User: The target is arginine--tRNA ligase from a Gammaproteobacteria bacterium.

Target sequence: MYEITSKAINYPLILQEYALERSPHSLVHFIKDFSATFHSFYEQSPVLSENKVTSNSRLLITSITKLILKNSFKILNVKPLEKM

Starting minibinder: STYLEEIKKLKDEVLKALKAGDDAKFIKKFLKILKKQAKYSQEIIEDYLREVEEDEGGDSDEETVRFLKIILEQQREFFREMIEEARKVQRAA

Modelled complex:
């Protein structure tokens, strides 16, 4: 739980780095690492995915993970820069 | 007392809430950190955008301005959606 939370907290700084350096490398690395961390988080608590009431903290982390990945792929797939 | 020391203190509070199993405290502290990080990051990006725009008589790059505005908008959208999800989770509890 703490590992995924710590990485999610840093997401604004990852976007900042992308903005200032104009290089997607940090964001791509973050996505790969964050996805692996979420996979481990989800596996550590399989009982929570078997129709038991999930803690609000775990629900929030799951929802925020989906938002981070959605937002990140949206940013990486911006094609207006290619159509100049 | 630096920004990094303040963030470290808040991260320690999140860890304590996790160990205690205190979901309400975890959510509150987690959102507080994300809000501070978002404000910090947005201010830095906005300052950079202002510098690029003020250089319009020289080598200002319209592509750079558009890129920075896209990043700022996506960061604002992400945090708005995140706050709304947190409210939904707390209402369902």
């Amino acid at each position: 739980m703490y590992e995924i939370t710590s990485k999610a907290i840093n997401y604004p700084l990852i976007l900042q780095e992308y903005a200032l350096e104009r290089s997607p490398h940090s964001l791509v690395h973050f996505i790969k690492d964050f996805s692996a961390t979420f996979h481990s988080f989800y596996e550590q608590s399989p009982v929570l995915s078997e129709n038991k009431v999930t803690s609000n903290s775990r629900l929030l982390i799951t929802s925020i993970t989906k938002l981070i990945l959605k937002n990140s792929f949206k940013i990486l797939n911006v094609k207006p820069l290619e159509k100049m | 007392s630096t920004y990094l020391e303040e963030i470290k203190k808040l991260k320690d509070e999140v860890l304590k809430a996790l160990k205690a199993g205190d979901d309400a405290k975890f959510i509150k502290k987690f959102l507080k950190i994300l809000k501070k990080q978002a404000k910090y990051s947005q201010e830095i990006i906005e300052d950079y955008l202002r510098e690029v725009e003020e250089d319009e008589g020289g080598d200002s790059d319209e592509e750079t301005v558009r890129f920075l505005k896209i990043i700022l908008e996506q960061q604002r959208e992400f945090f708005r959606e995140m706050i709304e999800e947190a409210r939904k989770v707390q209402r369902a509890a």

All structures and binding outcomes here are computed, not measured.

The first step makes L18→M in helix 1, plus I33→M and A38→Q in helix 2. L18 touches target M1 and Y2, I33 meets target I9, and A38 grazes target P12. Does this strengthen the binder's hold?

Model: No, predicted binding stays roughly where it was, so the starting design stands. M18 adds target T5, M33 keeps target I9, and Q38 finds no stable partner. Binder F30 loses some packing, possibly offsetting the gains.

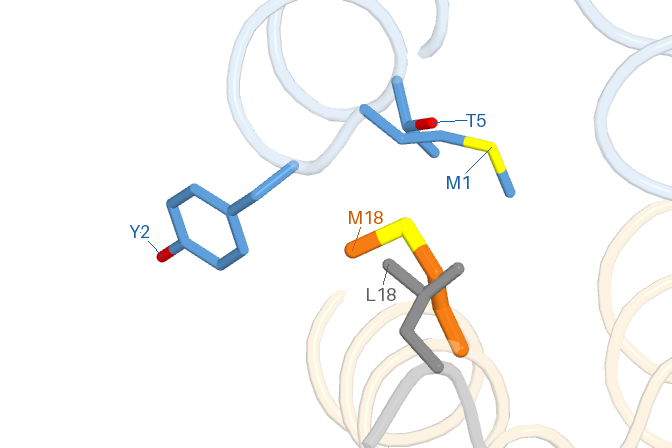
L18→M beside target M1, Y2 and T5, with the old side chain gray, the new one orange and the target blue. Only one of the repeated predictions is pictured each time, with dashes for its possible hydrogen bonds; the description keeps to bonds found in a majority of the models.

User: In helix 3, M82 rests against target I64. Could M82→Q boost affinity?

Model: Yes, it is predicted to, and this becomes the best design so far. Q82 still meets target I64, while binder K11 gains a hydrogen bond to target S6. The local contacts don't explain the improvement.

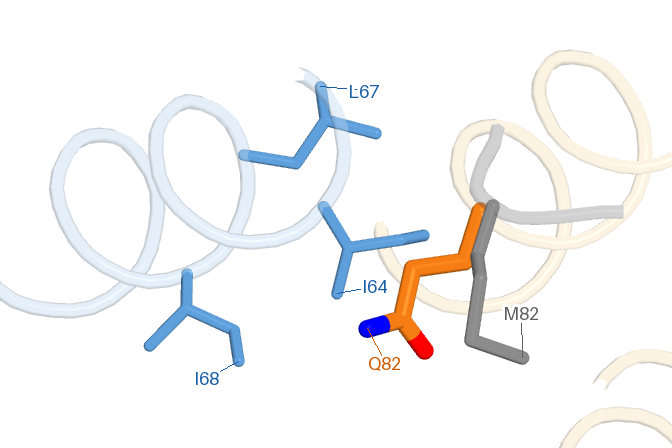
M82→Q with target I64, L67 and I68.

User: L15 in helix 1 touches target Y2 and T5. Is binding worse or better with L15→H?

Model: Worse, as modelled, so the edit is set aside. Histidine keeps target Y2 but loses T5, and binder K11 loses its bond to target S6. Those losses, with no replacement nearby, may be the cost.

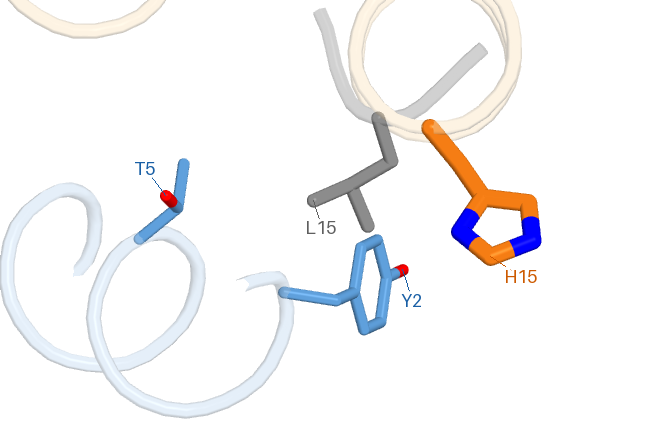
L15→H with target Y2 and T5.

User: In helix 3, F67 spans target Y18, A19, R22 and V78, I70 touches target V78, and Q75 grazes target L15. Can F67→L, I70→F and Q75→I out-bind the best design so far?

Model: No, the variant is predicted to fall far short. F70 adds target I75 and binder I75 meets target L15, but binder L67 retains only target R22. Losing the broad ring at 67 is a plausible cause, though it isn't isolated.

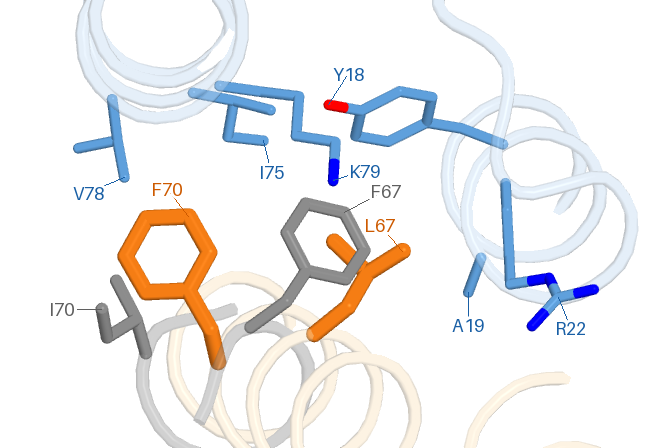
F67→L and I70→F with target Y18, A19, R22, I75 and V78.

User: L4 in helix 1 touches target L13. In helix 3, F78 sits among target Y11, L15, L67, I68 and N71, and E85 hydrogen-bonds to target S63. Do L4→F, F78→Y and E85→Q strengthen binding?

Model: No, predicted binding gets weaker. F4 and Q85 keep their partners, while Y78 loses target L15. Its hydroxyl may suit this largely nonpolar patch poorly, although the other edits could contribute.

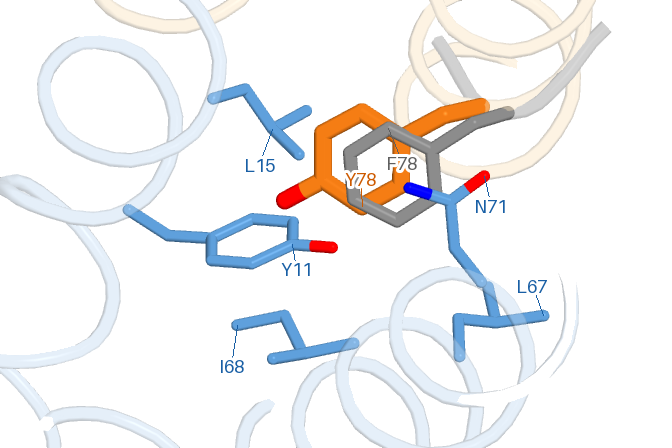
F78→Y with target Y11, L15, L67, I68 and N71.

User: L68 in helix 3 leans on target A19. Could L68→R boost affinity?

Model: No, binding is expected to stay level, so leucine remains. Arginine hydrogen-bonds to the backbone of target A19 and L20, but its positive charge approaches target R22, perhaps cancelling the benefit.

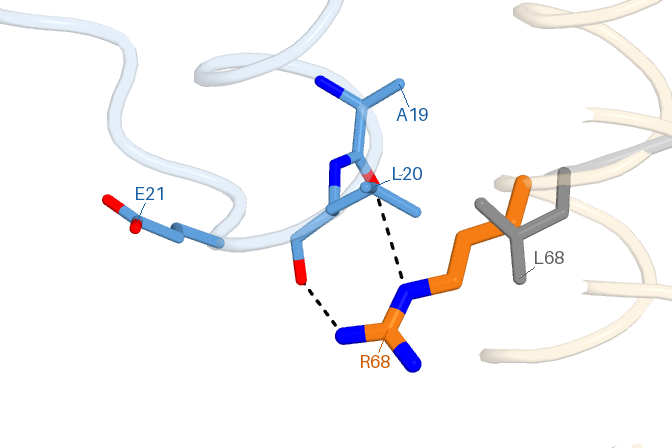
L68→R with target A19, L20 and E21.

User: Is binding worse or better with L15→Q, F67→I and E85→K? L15 touches target Y2 and T5, F67 covers the patch around target Y18, and E85 bonds to target S63.

Model: Far worse, by prediction. Q15 loses target T5, I67 leaves its patch for target K79, and K85 trades its hydrogen bond for contact with target L67. Each gives something up, so the damage may be shared.

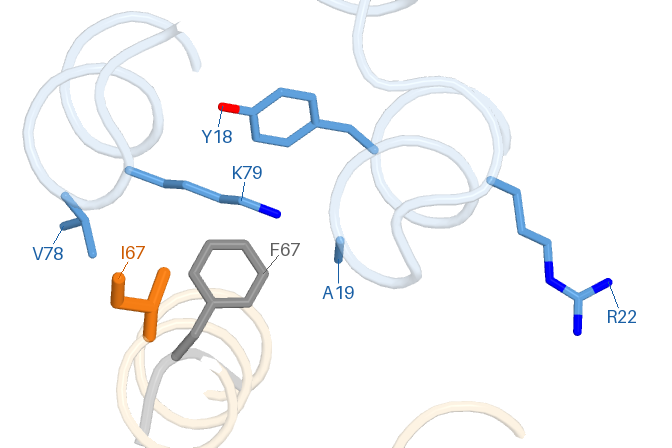
F67→I with target Y18, A19, R22, V78 and K79.

User: T64 in helix 3 hydrogen-bonds to target R22. Can the T64→G variant out-bind the best design so far?

Model: No, it ties in the prediction and isn't kept. Glycine hardly reaches target R22, but binder D61 forms a salt bridge with that arginine, which may compensate.

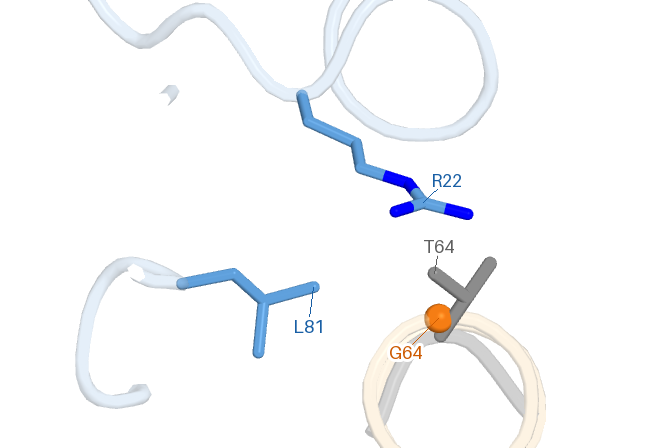
T64→G with target R22 and L81.

User: Q37 in helix 2 hydrogen-bonds to the backbone of target I9 and touches target P12. Does Q37→M strengthen the hold?

Model: No, computed binding weakens. Methionine lies against target I9, P12 and L13, but its side chain cannot donate a hydrogen bond. The extra packing apparently fails to replace the amide.

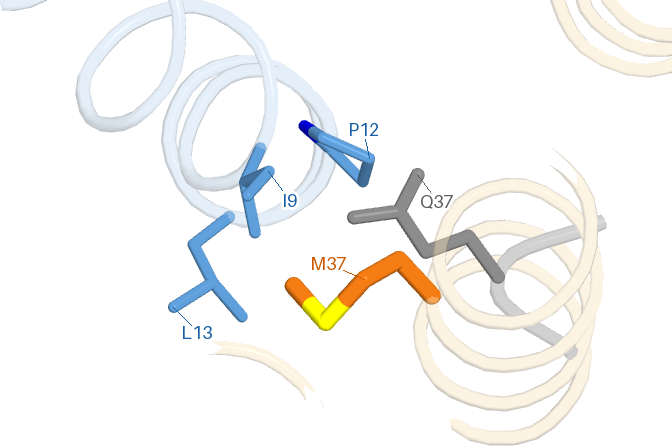
Q37→M with target I9, P12 and L13.

User: I33 touches target I9. In helix 3, E77 has no lasting partner and E81 meets target L67. Could I33→Y, E77→D and E81→L boost affinity?

Model: No, they are expected to reduce it. Y33 adds a hydrogen bond to the backbone of target I9, while contacts at the other two positions are unchanged. Binder K11 and K19 lose bonds to target S6 and Y2, so the bulkier ring might be disturbing helix 1.

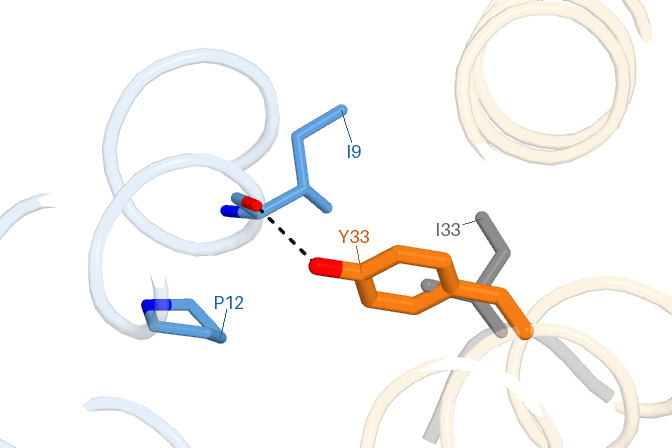
I33→Y with target I9 and P12.

User: K11 in helix 1 bonds to target S6 and touches I9. In helix 2, F26 contacts target M1, T5, S57 and I61, and I45 meets target A19. Is binding worse or better with K11→L, F26→L and I45→F?

Model: Much worse, as modelled. L11 adds target Y2 and F45 adds target L15, but the hydrogen bond goes and L26 keeps only target S57. Both the lost bond and the lost ring may matter.

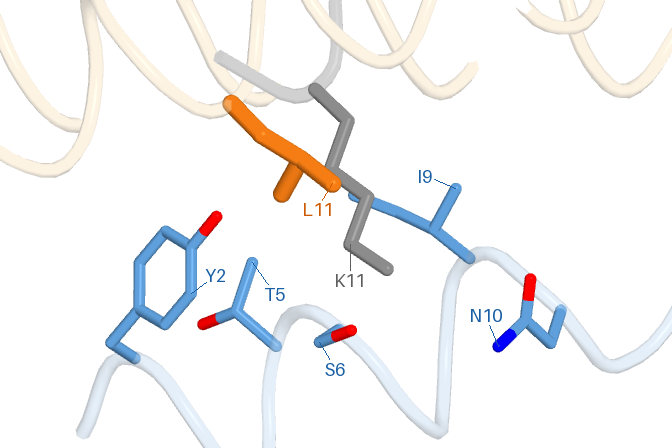
K11→L with target Y2, S6 and I9.

User: L15 touches target Y2 and T5, V89 in helix 3 meets target N56 and L60, and A93 at the binder's tail grazes target N56. Can L15→H, V89→I and A93→M out-bind the best design so far?

Model: Yes, they are predicted to, and all three carry forward. I89 adds target L59, M93 settles against target N56, and H15 hydrogen-bonds to target S6 in place of binder K11. Since L15→H alone fares worse, the larger nonpolar pair probably helps, though neither is isolated.

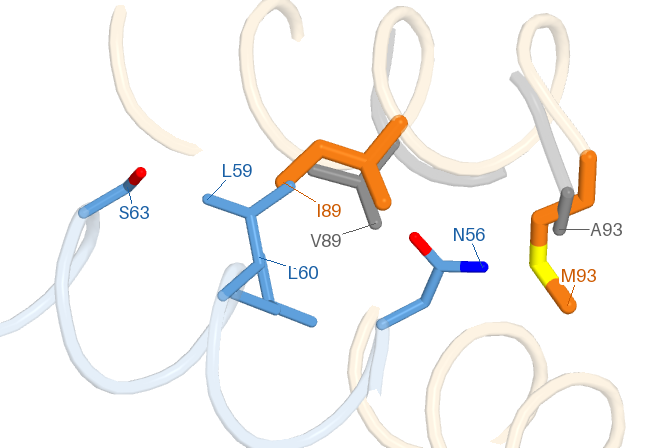
V89→I and A93→M with target N56, L59, L60 and S63.

User: F67 covers target Y18, A19, R22 and V78. Does F67→W strengthen binding?

Model: No, predicted binding is about the same, so phenylalanine stays. Tryptophan keeps those partners, adds target K79 and P80, and bonds to the backbone of target V78. Covering the original patch may be enough, or packing lost elsewhere may offset the additions.

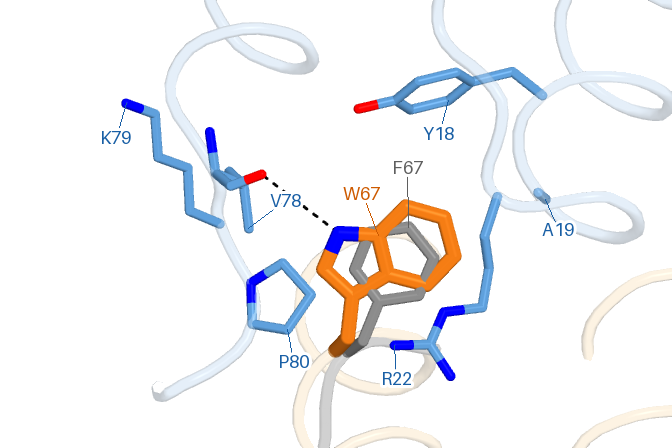
F67→W with target Y18, A19, R22, V78, K79 and P80.

User: In helix 2, D23 hydrogen-bonds to target S57 and the N56 backbone, I27 touches target N56 and L60, and Y48 meets target L20. Could D23→E, I27→Y and Y48→H boost affinity?

Model: No, they are expected to reduce it sharply. E23 bonds to target N56 but loses S57, Y27 keeps only target L60, and H48 still meets target L20. Aspartate's shorter reach may fit better, though the edits can't be separated.

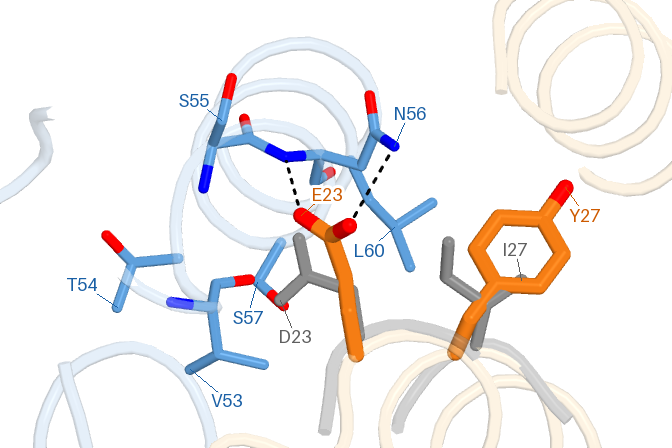
D23→E and I27→Y with target V53, N56, S57 and L60.

User: Y3 in helix 1 grazes target P12, L18 touches target M1 and Y2, and Q82 meets target I64 and L67. Is binding worse or better with Y3→F, L18→F and Q82→E?

Model: Worse, by prediction. F3 has no stable contact, F18 loses target M1, and binder E82 loses target L67. Hydrogen bonds from binder H15 and K19 also disappear, suggesting that helix 1 sits differently.

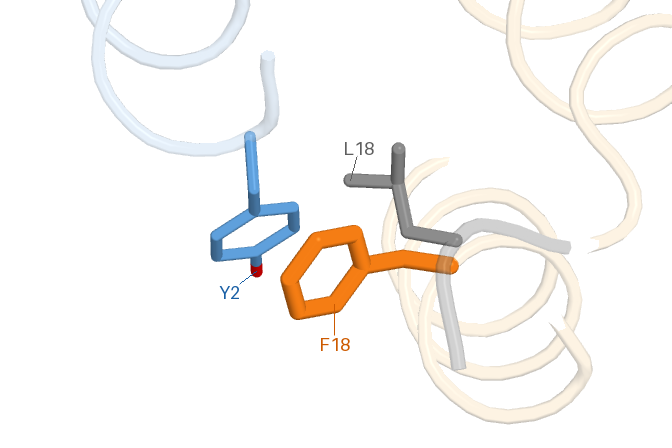
L18→F beside target Y2, with the old binder laid onto the new pose.

User: I45 rests on target A19. Can the I45→L variant out-bind the best design so far?

Model: No, the computed result is a tie, and isoleucine stays. Leucine makes the same contact, probably because it is similar in size and equally nonpolar.

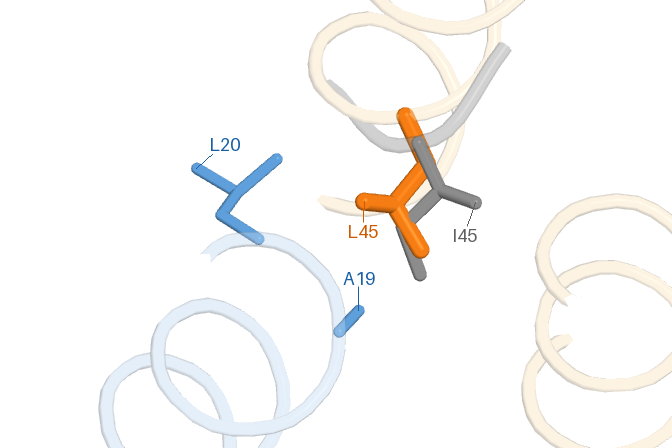
I45→L with target A19 and L20.

User: I70 lies against target V78. Does I70→Q strengthen the hold?

Model: No, predicted binding stays roughly level, and the edit is dropped. Glutamine still reaches target V78, suggesting that this contact doesn't require a fully nonpolar side chain.

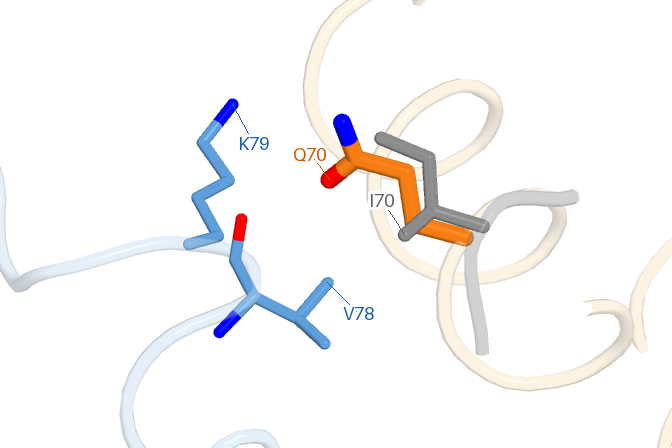
I70→Q with target V78 and K79.

User: H15 touches target Y2 and bonds to S6, L18 meets target M1 and Y2, and D23 bonds to target N56 and S57. Could H15→L, L18→Q and D23→Y boost affinity?

Model: No, a large drop is predicted. Binder L15 trades its bond for contact with target T5, and Q18 bonds to target T5 and the M1 backbone. Y23 lies against target V53, T54 and S57 without aspartate's hydrogen bonds, a plausible but unproven cause.

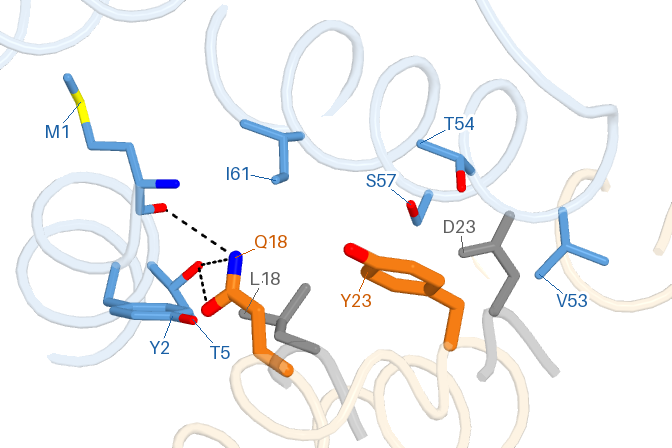
D23→Y and L18→Q with target M1, Y2, T5, V53, T54 and S57.

User: In helix 2, Q37 bonds to the backbone of target I9, I44 touches target Q16 and L20, and Y48 meets target L20. Is binding worse or better with Q37→L, I44→Q and Y48→F?

Model: Far worse, as modelled. L37 contacts target I9, P12 and L13 without the hydrogen bond, just as methionine does. F48 keeps target L20 but Q44 loses it, which may deepen the loss.

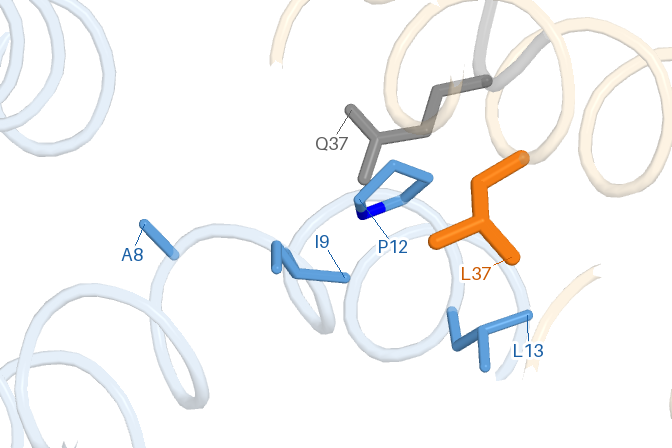
Q37→L with target A8, I9, P12 and L13.

User: Which design is best overall, and what does this target want?

Model: The best carries M82→Q, L15→H, V89→I and A93→M. It is predicted to bind better than the start, with a confidently modelled interface.

Final sequence: STYLEEIKKLKDEVHKALKAGDDAKFIKKFLKILKKQAKYSQEIIEDYLREVEEDEGGDSDEETVRFLKIILEQQREFFREQIEEARKIQRAM

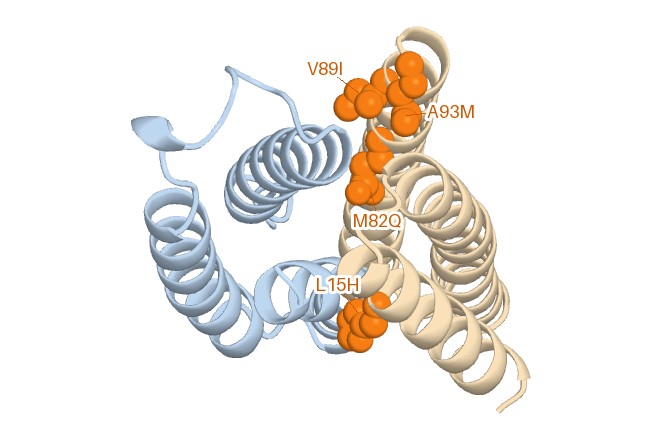
The final complex, with the target pale blue, the binder pale orange and the changed side chains as orange spheres.

The predictions favor aromatic rings across the target's nonpolar patches: binder F26 and F30 around target T5, L60 and I61, F78 between target Y11 and I68, and phenylalanine or tryptophan at 67 beside target Y18. They also favor glutamine at 82 and, alongside H15, the larger I89 and M93 near target N56.

The favored polar contacts run from D23 to target N56 and S57, from Q37 to the backbone of target I9, and from helix 1 to target S6. Binder positions 45, 64, 68 and 70 each tolerate a substitution without gain.

The predictions argue against a nonpolar residue at 37. Less certainly, because these edits come in groups, they also disfavor aliphatic replacements at 26 or 67, tyrosine at 78, and larger residues at 23.